# Shaping a nanobody against a DUF2794 protein

The target was a DUF2794 domain-containing protein from Alphaproteobacteria. The site combined a helical face of hydrophobic and charged side chains with neighboring strand residues and glycine-rich loops.

Target sequence: MAAGGFTSGSVVPFPGGHNGPGQGQGQGQGQPAQVGFDRLELQRILDLYGRMVAAGLWRDYAMDFAREAASFSAFRRAAERPQARIEKRPSLRGKQGMWTLFGEVGQVLKRGHDLSNVLSPLERKLLKVVED

Starting nanobody (VHH): QVQLQESGGGLVQAGGSLRLSCVASGRTDSLLLTVWFRQAPGKERKFVAAIVGRRTYYAESVKGRFTISRDNAKNTVHLQMNSLKPEDTAVYYCHSISFEGGNSYWGKGTQVTVSS

Computed backbone of the complex, before any changes:
């Protein structure tokens, strides 16, 4: 599958991407689990992704699964900086919460325990575009 | 581990209808998102429609004319395209993302040509 190659730290070109298994290796063989998104978390993230793509705000994505964190990054184009990054870091569960939303320049936009709440800056961005 | 195959394209007169199918085979129980994109010659691929769980989303240019749906028994996602216009002419691709590993899958595309 020539188009199915994976790269480390991946930005996946539009249209849509391949998960970057170079970062996400180590799944499911009695090893300590990599941090990943559970089904409901990923469904919530992909629901937002679908709406963002429909609004023309995002065109590509990448996922990274590592020992300490999982992330979903969204891009306008694969060769550009991410527009947003959603990070799940379980070690922070007892602190400010395991979810962090990073913005375009890597700044923290929101952090917390509840994924839907942490995504609210993106929901507000989407509302502004739909109103126009 | 998942293969997607589009079908249902062809030549149709403006105002007509086509029904595209995207059949998934392999380990399909983990697919969470299916998206239709289209690409006209010399243009970038554009979003058409998506289905995530039971929710559906459409590009503004196709709302009211196209309907995306899923048949779980056949592991198939359909795109019903009504009131077709010449600007709908493109190769249509289906794309899915699985829950396990977030893997991305693409079909090879099906040509839709709408004559005026």
């Amino acid at each position: 599958m020539a188009a199915g190659g994976f790269t480390s730290g991946s930005v996946v070109p539009f249209p849509g991407g391949h998960n970057g298994p170079g970062q996400g290796q180590g799944q499911g063989q009695g090893q300590p689990a990599q941090v990943g998104f559970d089904r409901l978390e990923l469904q919530r993230i992909l629901d937002l992704y679908g709406r963002m793509v429909a609004a023309g705000l995002w065109r590509d994505y990448a996922m990274d699964f590592a020992r300490e964190a999982a992330s979903f990054s969204a891009f306008r184009r694969a060769a550009e900086r991410p527009q947003a990054r959603i990070e799940k870091r379980p070690s922070l569960r007892g602190k400010q919460g395991m979810w962090t939303l990073f913005g375009e320049v890597g700044q923290v936009l929101k952090r917390g325990h509840d994924l839907s709440n942490v995504l609210s800056p993106l929901e507000r961005k989407l509302l502004k575009v739909v109103e126009d | 581990q998942v293969q997607l195959q589009e079908s249902g394209g062809g030549l149709v007169q403006a105002g007509g209808s086509l029904r595209l199918s995207c059949v998934a085979s392999g380990r399909t129980d983990s697919l969470l998102l299916t998206v239709w994109f289209r690409q006209a010659p010399g243009k970038e691929r554009k979003f058409v429609a998506a289905i995530v769980g039971r929710r559906t989303y459409y590009a503004e240019s196709v709302k009211g004319r196209f309907t995306i749906s899923r048949d779980n028994a056949k592991n198939t996602v359909h795109l019903q395209m009504n009131s077709l216009k010449p600007e709908d002419t493109a190769v249509y691709y289906c794309h899915s993302i699985s829950f396990e590993g977030g893997n991305s899958y693409w079909g090879k595309g099906t040509q839709v040509t709408v004559s005026s």

Residues are numbered sequentially along each chain, without an antibody numbering scheme. All structures and binding outcomes here were computer predictions, not measurements. At each step, a script made substitutions in the best design so far.

## The helical face and nearby strand

Step 1 made p.Leu32Ala in the binder's CDR1, where leucine had rested against target Arg39 and Leu42. With this substitution, the binder was predicted to grip better. Ala32 only grazed target Leu46, but the pose shifted: binder Phe99 gained target Gln43, while binder Arg55 lost its packing against target Asp47. The smaller side chain may have let the nanobody settle more comfortably. Ala32 was kept.

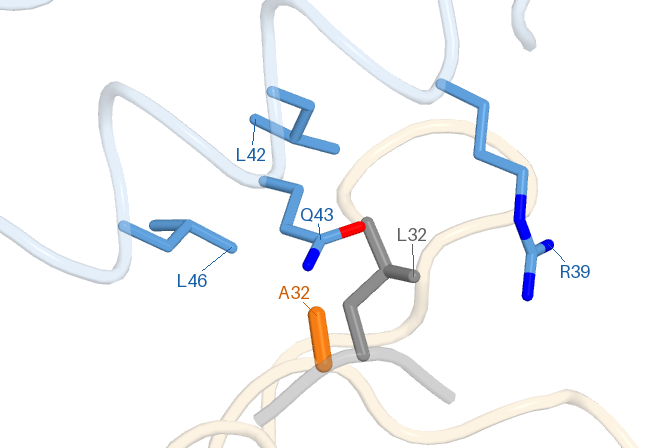
The p.Leu32Ala substitution, with the old side chain gray, the new one orange, and target Arg39, Leu42, Gln43 and Leu46 blue. These views use one predicted model apiece and draw its polar contacts as dashes; the description keeps to bonds found in a majority of the models.

Step 2 tried p.Tyr57His in CDR2, where tyrosine had touched target Arg51 and Ala54. The model suggested that affinity stayed about where it was. In a shifted pose, histidine hydrogen-bonded to target Asp47 and lay against Gly50 and Arg51, perhaps trading some nonpolar contact for a polar bond of similar worth. Tyr57 stayed.

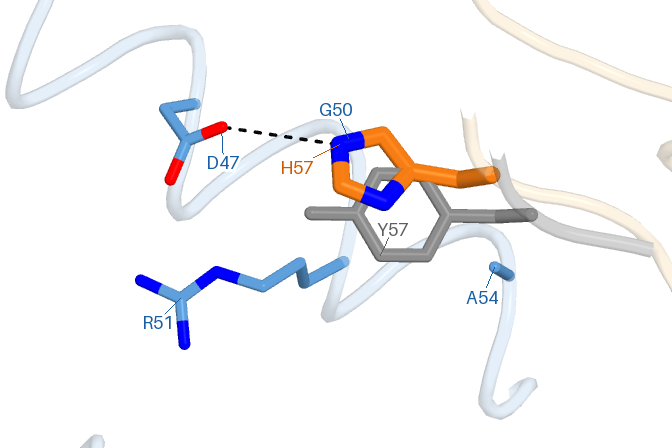
The p.Tyr57His substitution beside target Asp47, Gly50, Arg51 and Ala54.

Step 3 was p.Tyr58Arg/p.Gly102Lys. Binder Tyr58 had no stable partner, and Gly102 in CDR3 had brushed target Phe14, Leu42 and Met63. The pair was predicted to be unfavorable for binding and was dropped. The binder moved, with Arg58 skimming target Ala54 and Lys102 meeting target Phe65. A charge beside hydrophobic residues may have been costly, though neither substitution was tested alone.

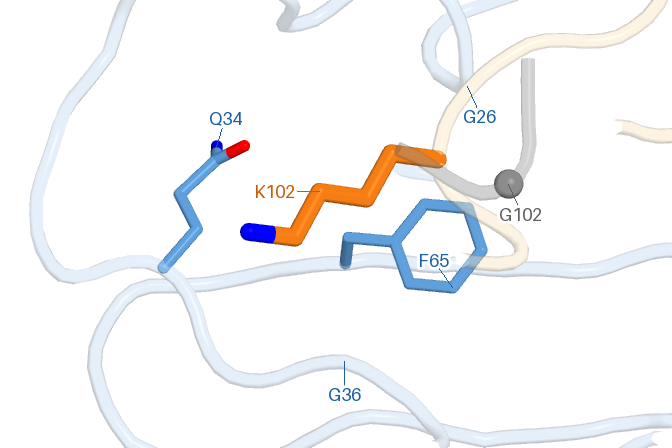
The p.Gly102Lys substitution near target Gly26, Gln34, Gly36 and Phe65, with the old binder overlaid on the new pose.

Step 4, p.Tyr57Gln/p.Gly102Val, replaced the tyrosine beside target Arg51 and Ala54 and the same lightly engaged glycine. The resulting binder was expected to grip better. Gln57 kept the tyrosine's partners, while Val102 nestled against target Leu42, Met63 and Phe65. As the pose adjusted, binder Phe37 and Arg45 reached target Phe14, and binder Arg55 again leaned on target Asp47. Valine covering a hydrophobic patch was a plausible reason, although its share was not isolated. Both substitutions were carried forward.

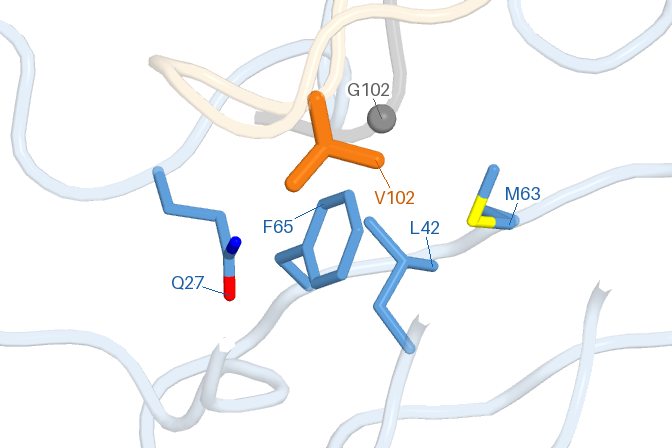
The p.Gly102Val substitution near target Leu42, Met63 and Phe65, with the old binder overlaid on the new pose.

## Helix side chains and the glycine-rich loop

Step 5 introduced p.Arg55Tyr/p.Ser104Leu. Binder Arg55, in CDR2, had formed a salt bridge with target Asp47 while lying against the like-charged Arg51. Binder Ser104 had grazed target Gln25 and Tyr61. The model put affinity far lower and could not place the binder reliably. Losing the salt bridge may have mattered, as may the bulkier leucine. Neither substitution was kept.

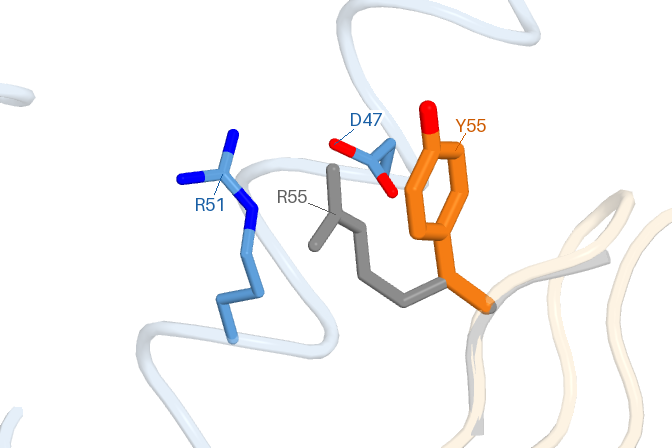
The p.Arg55Tyr substitution beside target Asp47 and Arg51, with the variant overlaid on the earlier pose.

Step 6 made p.Ser30Gly/p.Asn103Ser, at binder residues that had only brushed target Arg39 and Gly26, respectively. The pair was computed to be roughly neutral and was not adopted. In the altered pose, Gly30 had no lasting contact, Ser103 met target Gly24, and binder Ala32 reached target Leu42. The two original side chains probably contributed little.

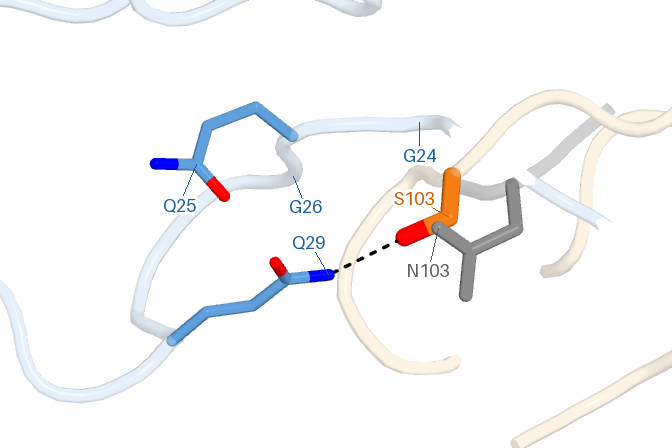
The p.Asn103Ser substitution near target Gly24, Gln25, Gly26 and Gln29.

Step 7 tried p.Leu33Trp/p.Val52Phe. Binder Leu33 had sat against target Leu46 and Tyr49, and binder Val52 against target Leu46 and Asp47. With these substitutions, the predicted grip was far worse, and they were discarded. No dependable pose emerged, possibly because large rings did not fit where smaller side chains already met the helix.

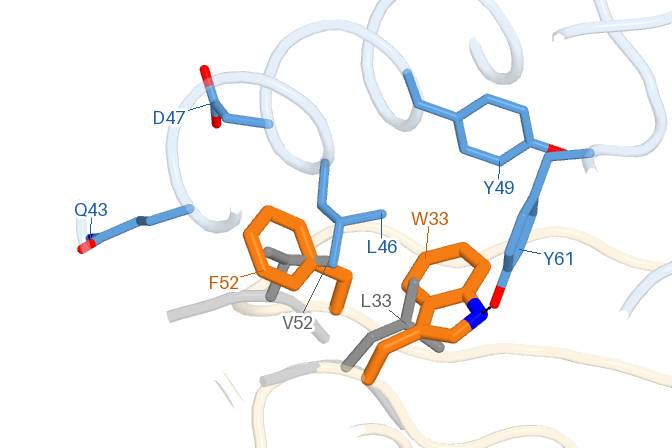
The p.Leu33Trp/p.Val52Phe pair near target Leu46, Asp47 and Tyr49.

Step 8, p.Gly101Tyr, replaced a CDR3 glycine whose backbone had hydrogen-bonded to that of target Gly26. The model suggested much lower affinity, so glycine stayed. Tyrosine found no steady partner. The shifted binder brought its Phe37 against target Val53 but lost the hydrogen bond from its His95 to target Tyr61. Glycine may have allowed a loop shape that tyrosine could not easily adopt.

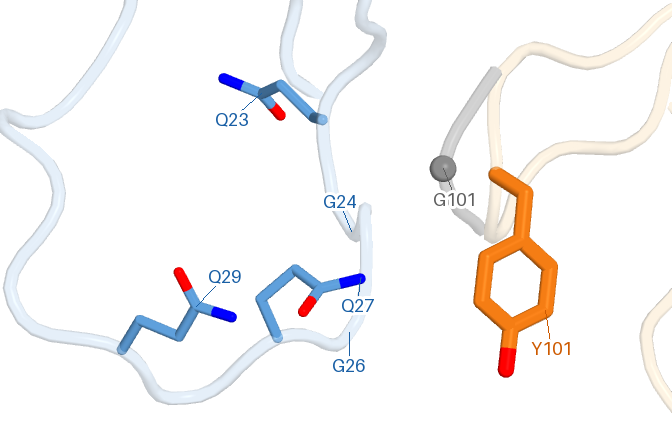
The p.Gly101Tyr substitution near target Gln23, Gly24, Gly26 and Gln27.

## Along the helix with CDR2 and CDR3

Step 9 was p.Gln57Leu/p.Ser104Ala. Binder Gln57 had contacted target Arg51 and Ala54, while Ser104 had skimmed target Gln25 and Tyr61. The pair was predicted to be favorable and was kept. In the adjusted pose, Leu57 added target Gly50 to the glutamine's partners. Ala104 only brushed target Tyr61, but binder His95 now pressed against that ring. Leucine plausibly suited the helix surface left open by glycine and alanine, though Ala104 may also have helped.

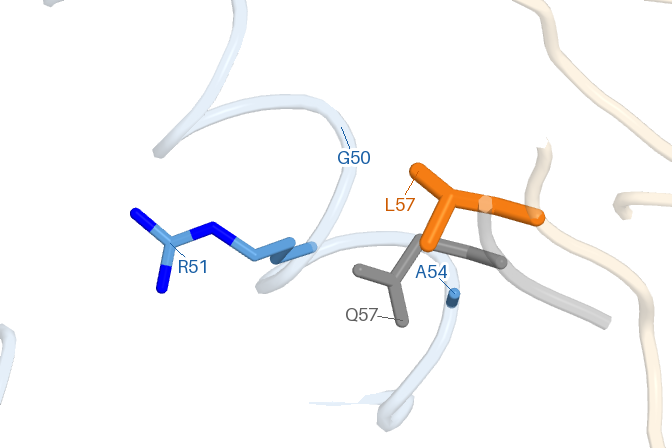
The p.Gln57Leu substitution beside target Gly50, Arg51 and Ala54.

Step 10 made p.Phe99Ser/p.Gly101His in CDR3. Phe99 had lain against target Arg39 and Gln43, and Gly101 had lightly touched target Gln27. This binder was expected to grip far worse and was set aside. Its placement was uncertain. Removing a ring from those long target side chains, restricting the loop's backbone, or both could have been responsible.

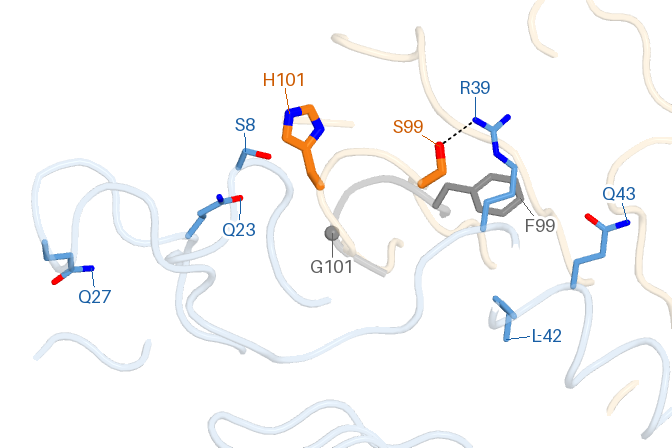
The p.Phe99Ser/p.Gly101His pair near target Gln27, Arg39, Leu42 and Gln43.

Step 11 tried p.Leu57His/p.Val102Gly. Binder Leu57 had covered target Gly50, Arg51 and Ala54, and Val102 had covered target Leu42, Met63 and Phe65. Modelled affinity fell sharply, and the pair was rejected. His57 again hydrogen-bonded to target Asp47, but Gly102 merely grazed target Leu42 and Met63. The pose moved, costing binder Leu33, Arg55 and Phe99 their packing with target Tyr49, Arg51 and Gln43, respectively. Histidine had earlier matched tyrosine, which cast suspicion on the missing valine, although losing leucine could also have hurt.

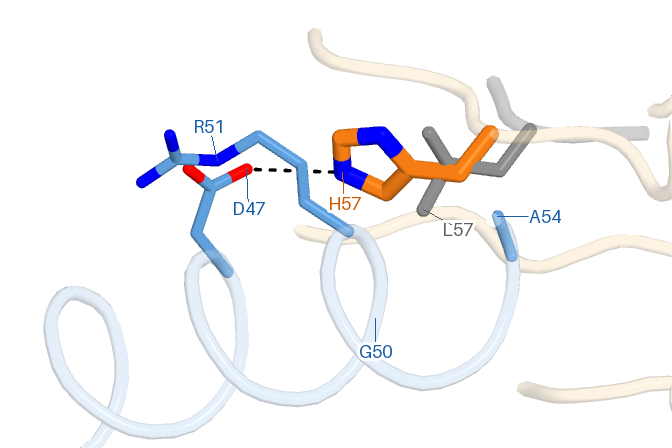
The p.Leu57His substitution beside target Asp47, Gly50, Arg51 and Ala54.

## The hydrophobic patch and its rim

Step 12, p.Tyr105Glu, changed a CDR3 residue with no stable target contact. It was predicted to be unfavorable and was not kept. Glutamate had no steady partner either, so direct contacts did not explain the result. The effect may have been indirect: the pose shifted, and binder His95 and Val102 lost their packing against target Tyr61 and Phe65, respectively.

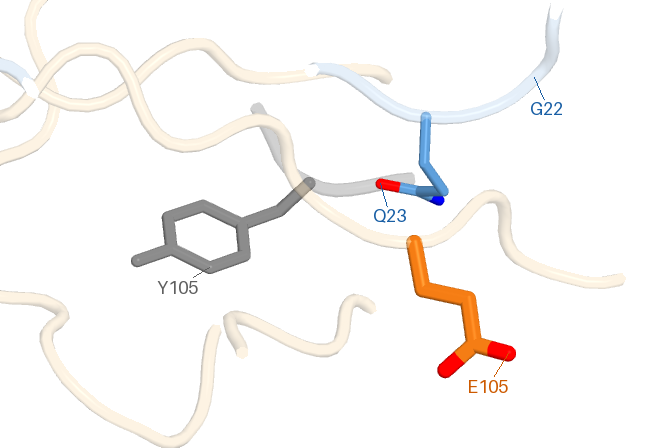
The p.Tyr105Glu substitution near target Gly22 and Gln23.

Step 13 introduced p.Leu33Arg/p.Val102Gly. Binder Leu33 had touched target Leu46 and Tyr49, and Val102 had touched target Leu42, Met63 and Phe65. With this pair, the computed grip was far weaker, and it was dropped. The model found no trustworthy pose. Putting a charge against one hydrophobic surface while uncovering another was a likely explanation.

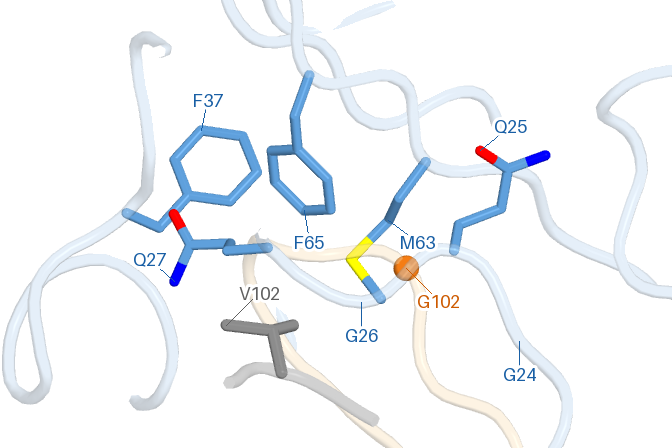
The p.Val102Gly substitution near target Phe37, Met63 and Phe65, with the variant overlaid on the earlier pose.

Step 14 was p.Ile97Val/p.Tyr105Trp. Binder Ile97 had nestled among target Leu46, Tyr61 and Met63, while Tyr105 still lacked a steady partner. The model suggested far lower affinity and gave no reliable arrangement, so both original residues stayed. Valine may have been too short to span helix and strand, or tryptophan may have disturbed CDR3.

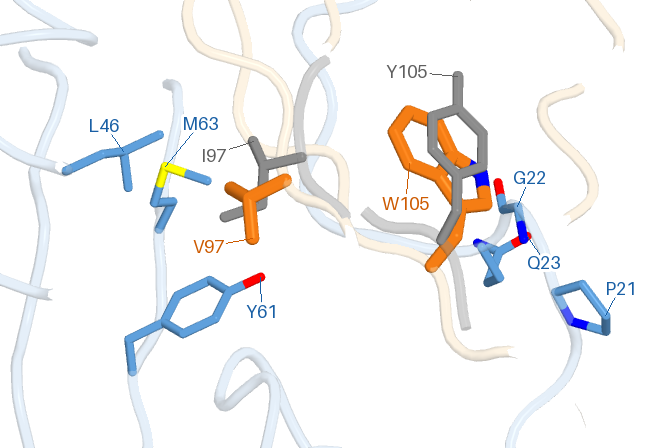
The p.Ile97Val/p.Tyr105Trp pair near target Gly22, Leu46, Tyr61 and Met63, with the variant overlaid on the earlier pose.

Step 15 made p.Leu57Pro/p.Phe99Leu. Binder Leu57 had rested on target Gly50, Arg51 and Ala54, and Phe99 on target Arg39 and Gln43. The pair was predicted to be strongly unfavorable and was discarded. With no credible pose, the cause remained open: proline may have distorted CDR2, and leucine may have been a poor replacement for a flat ring.

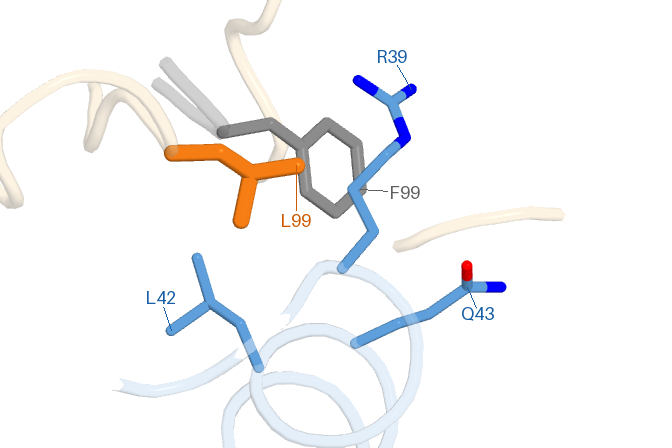
The p.Phe99Leu substitution near target Arg39, Leu42 and Gln43, with the variant overlaid on the earlier pose.

## The whole interface

The best design overall came from step 9 and carried p.Leu32Ala/p.Tyr57Leu/p.Gly102Val/p.Ser104Ala relative to the start. It was predicted to bind far better than the starting nanobody, with a confidently modelled interface.

Final sequence: QVQLQESGGGLVQAGGSLRLSCVASGRTDSLALTVWFRQAPGKERKFVAAIVGRRTLYAESVKGRFTISRDNAKNTVHLQMNSLKPEDTAVYYCHSISFEGVNAYWGKGTQVTVSS

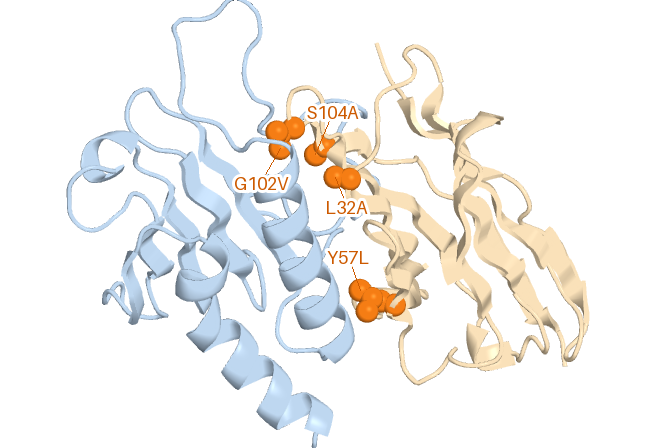
The final complex, with the target pale blue, the binder pale orange, and side chains that differ from the start as orange spheres.

The predictions favored medium-sized aliphatic side chains over the target's hydrophobic surface. Binder Leu33, Val52 and Ile97 surrounded target Leu46, binder Val102 covered target Leu42, Met63 and Phe65, and binder Leu57 lay across target Gly50, Arg51 and Ala54. The preferred design also kept an aromatic ring at binder position 99 against target Arg39 and Gln43, a small residue at binder position 32, and glycine at 101.

Polar contacts completed the modelled interface. Binder His95 hydrogen-bonded to target Tyr61, while binder Arg55 and framework Glu44 and Arg45 formed salt bridges with target Asp47, Arg77 and Asp60, respectively.

On the binder, single substitutions argued against tyrosine at 101 and glutamate at 105. With less certainty about individual causes, the paired predictions disfavored large rings at 33 and 52, positive charge at 33 or 102, proline at 57, loss of Arg55, and smaller side chains at 97, 99 or 102.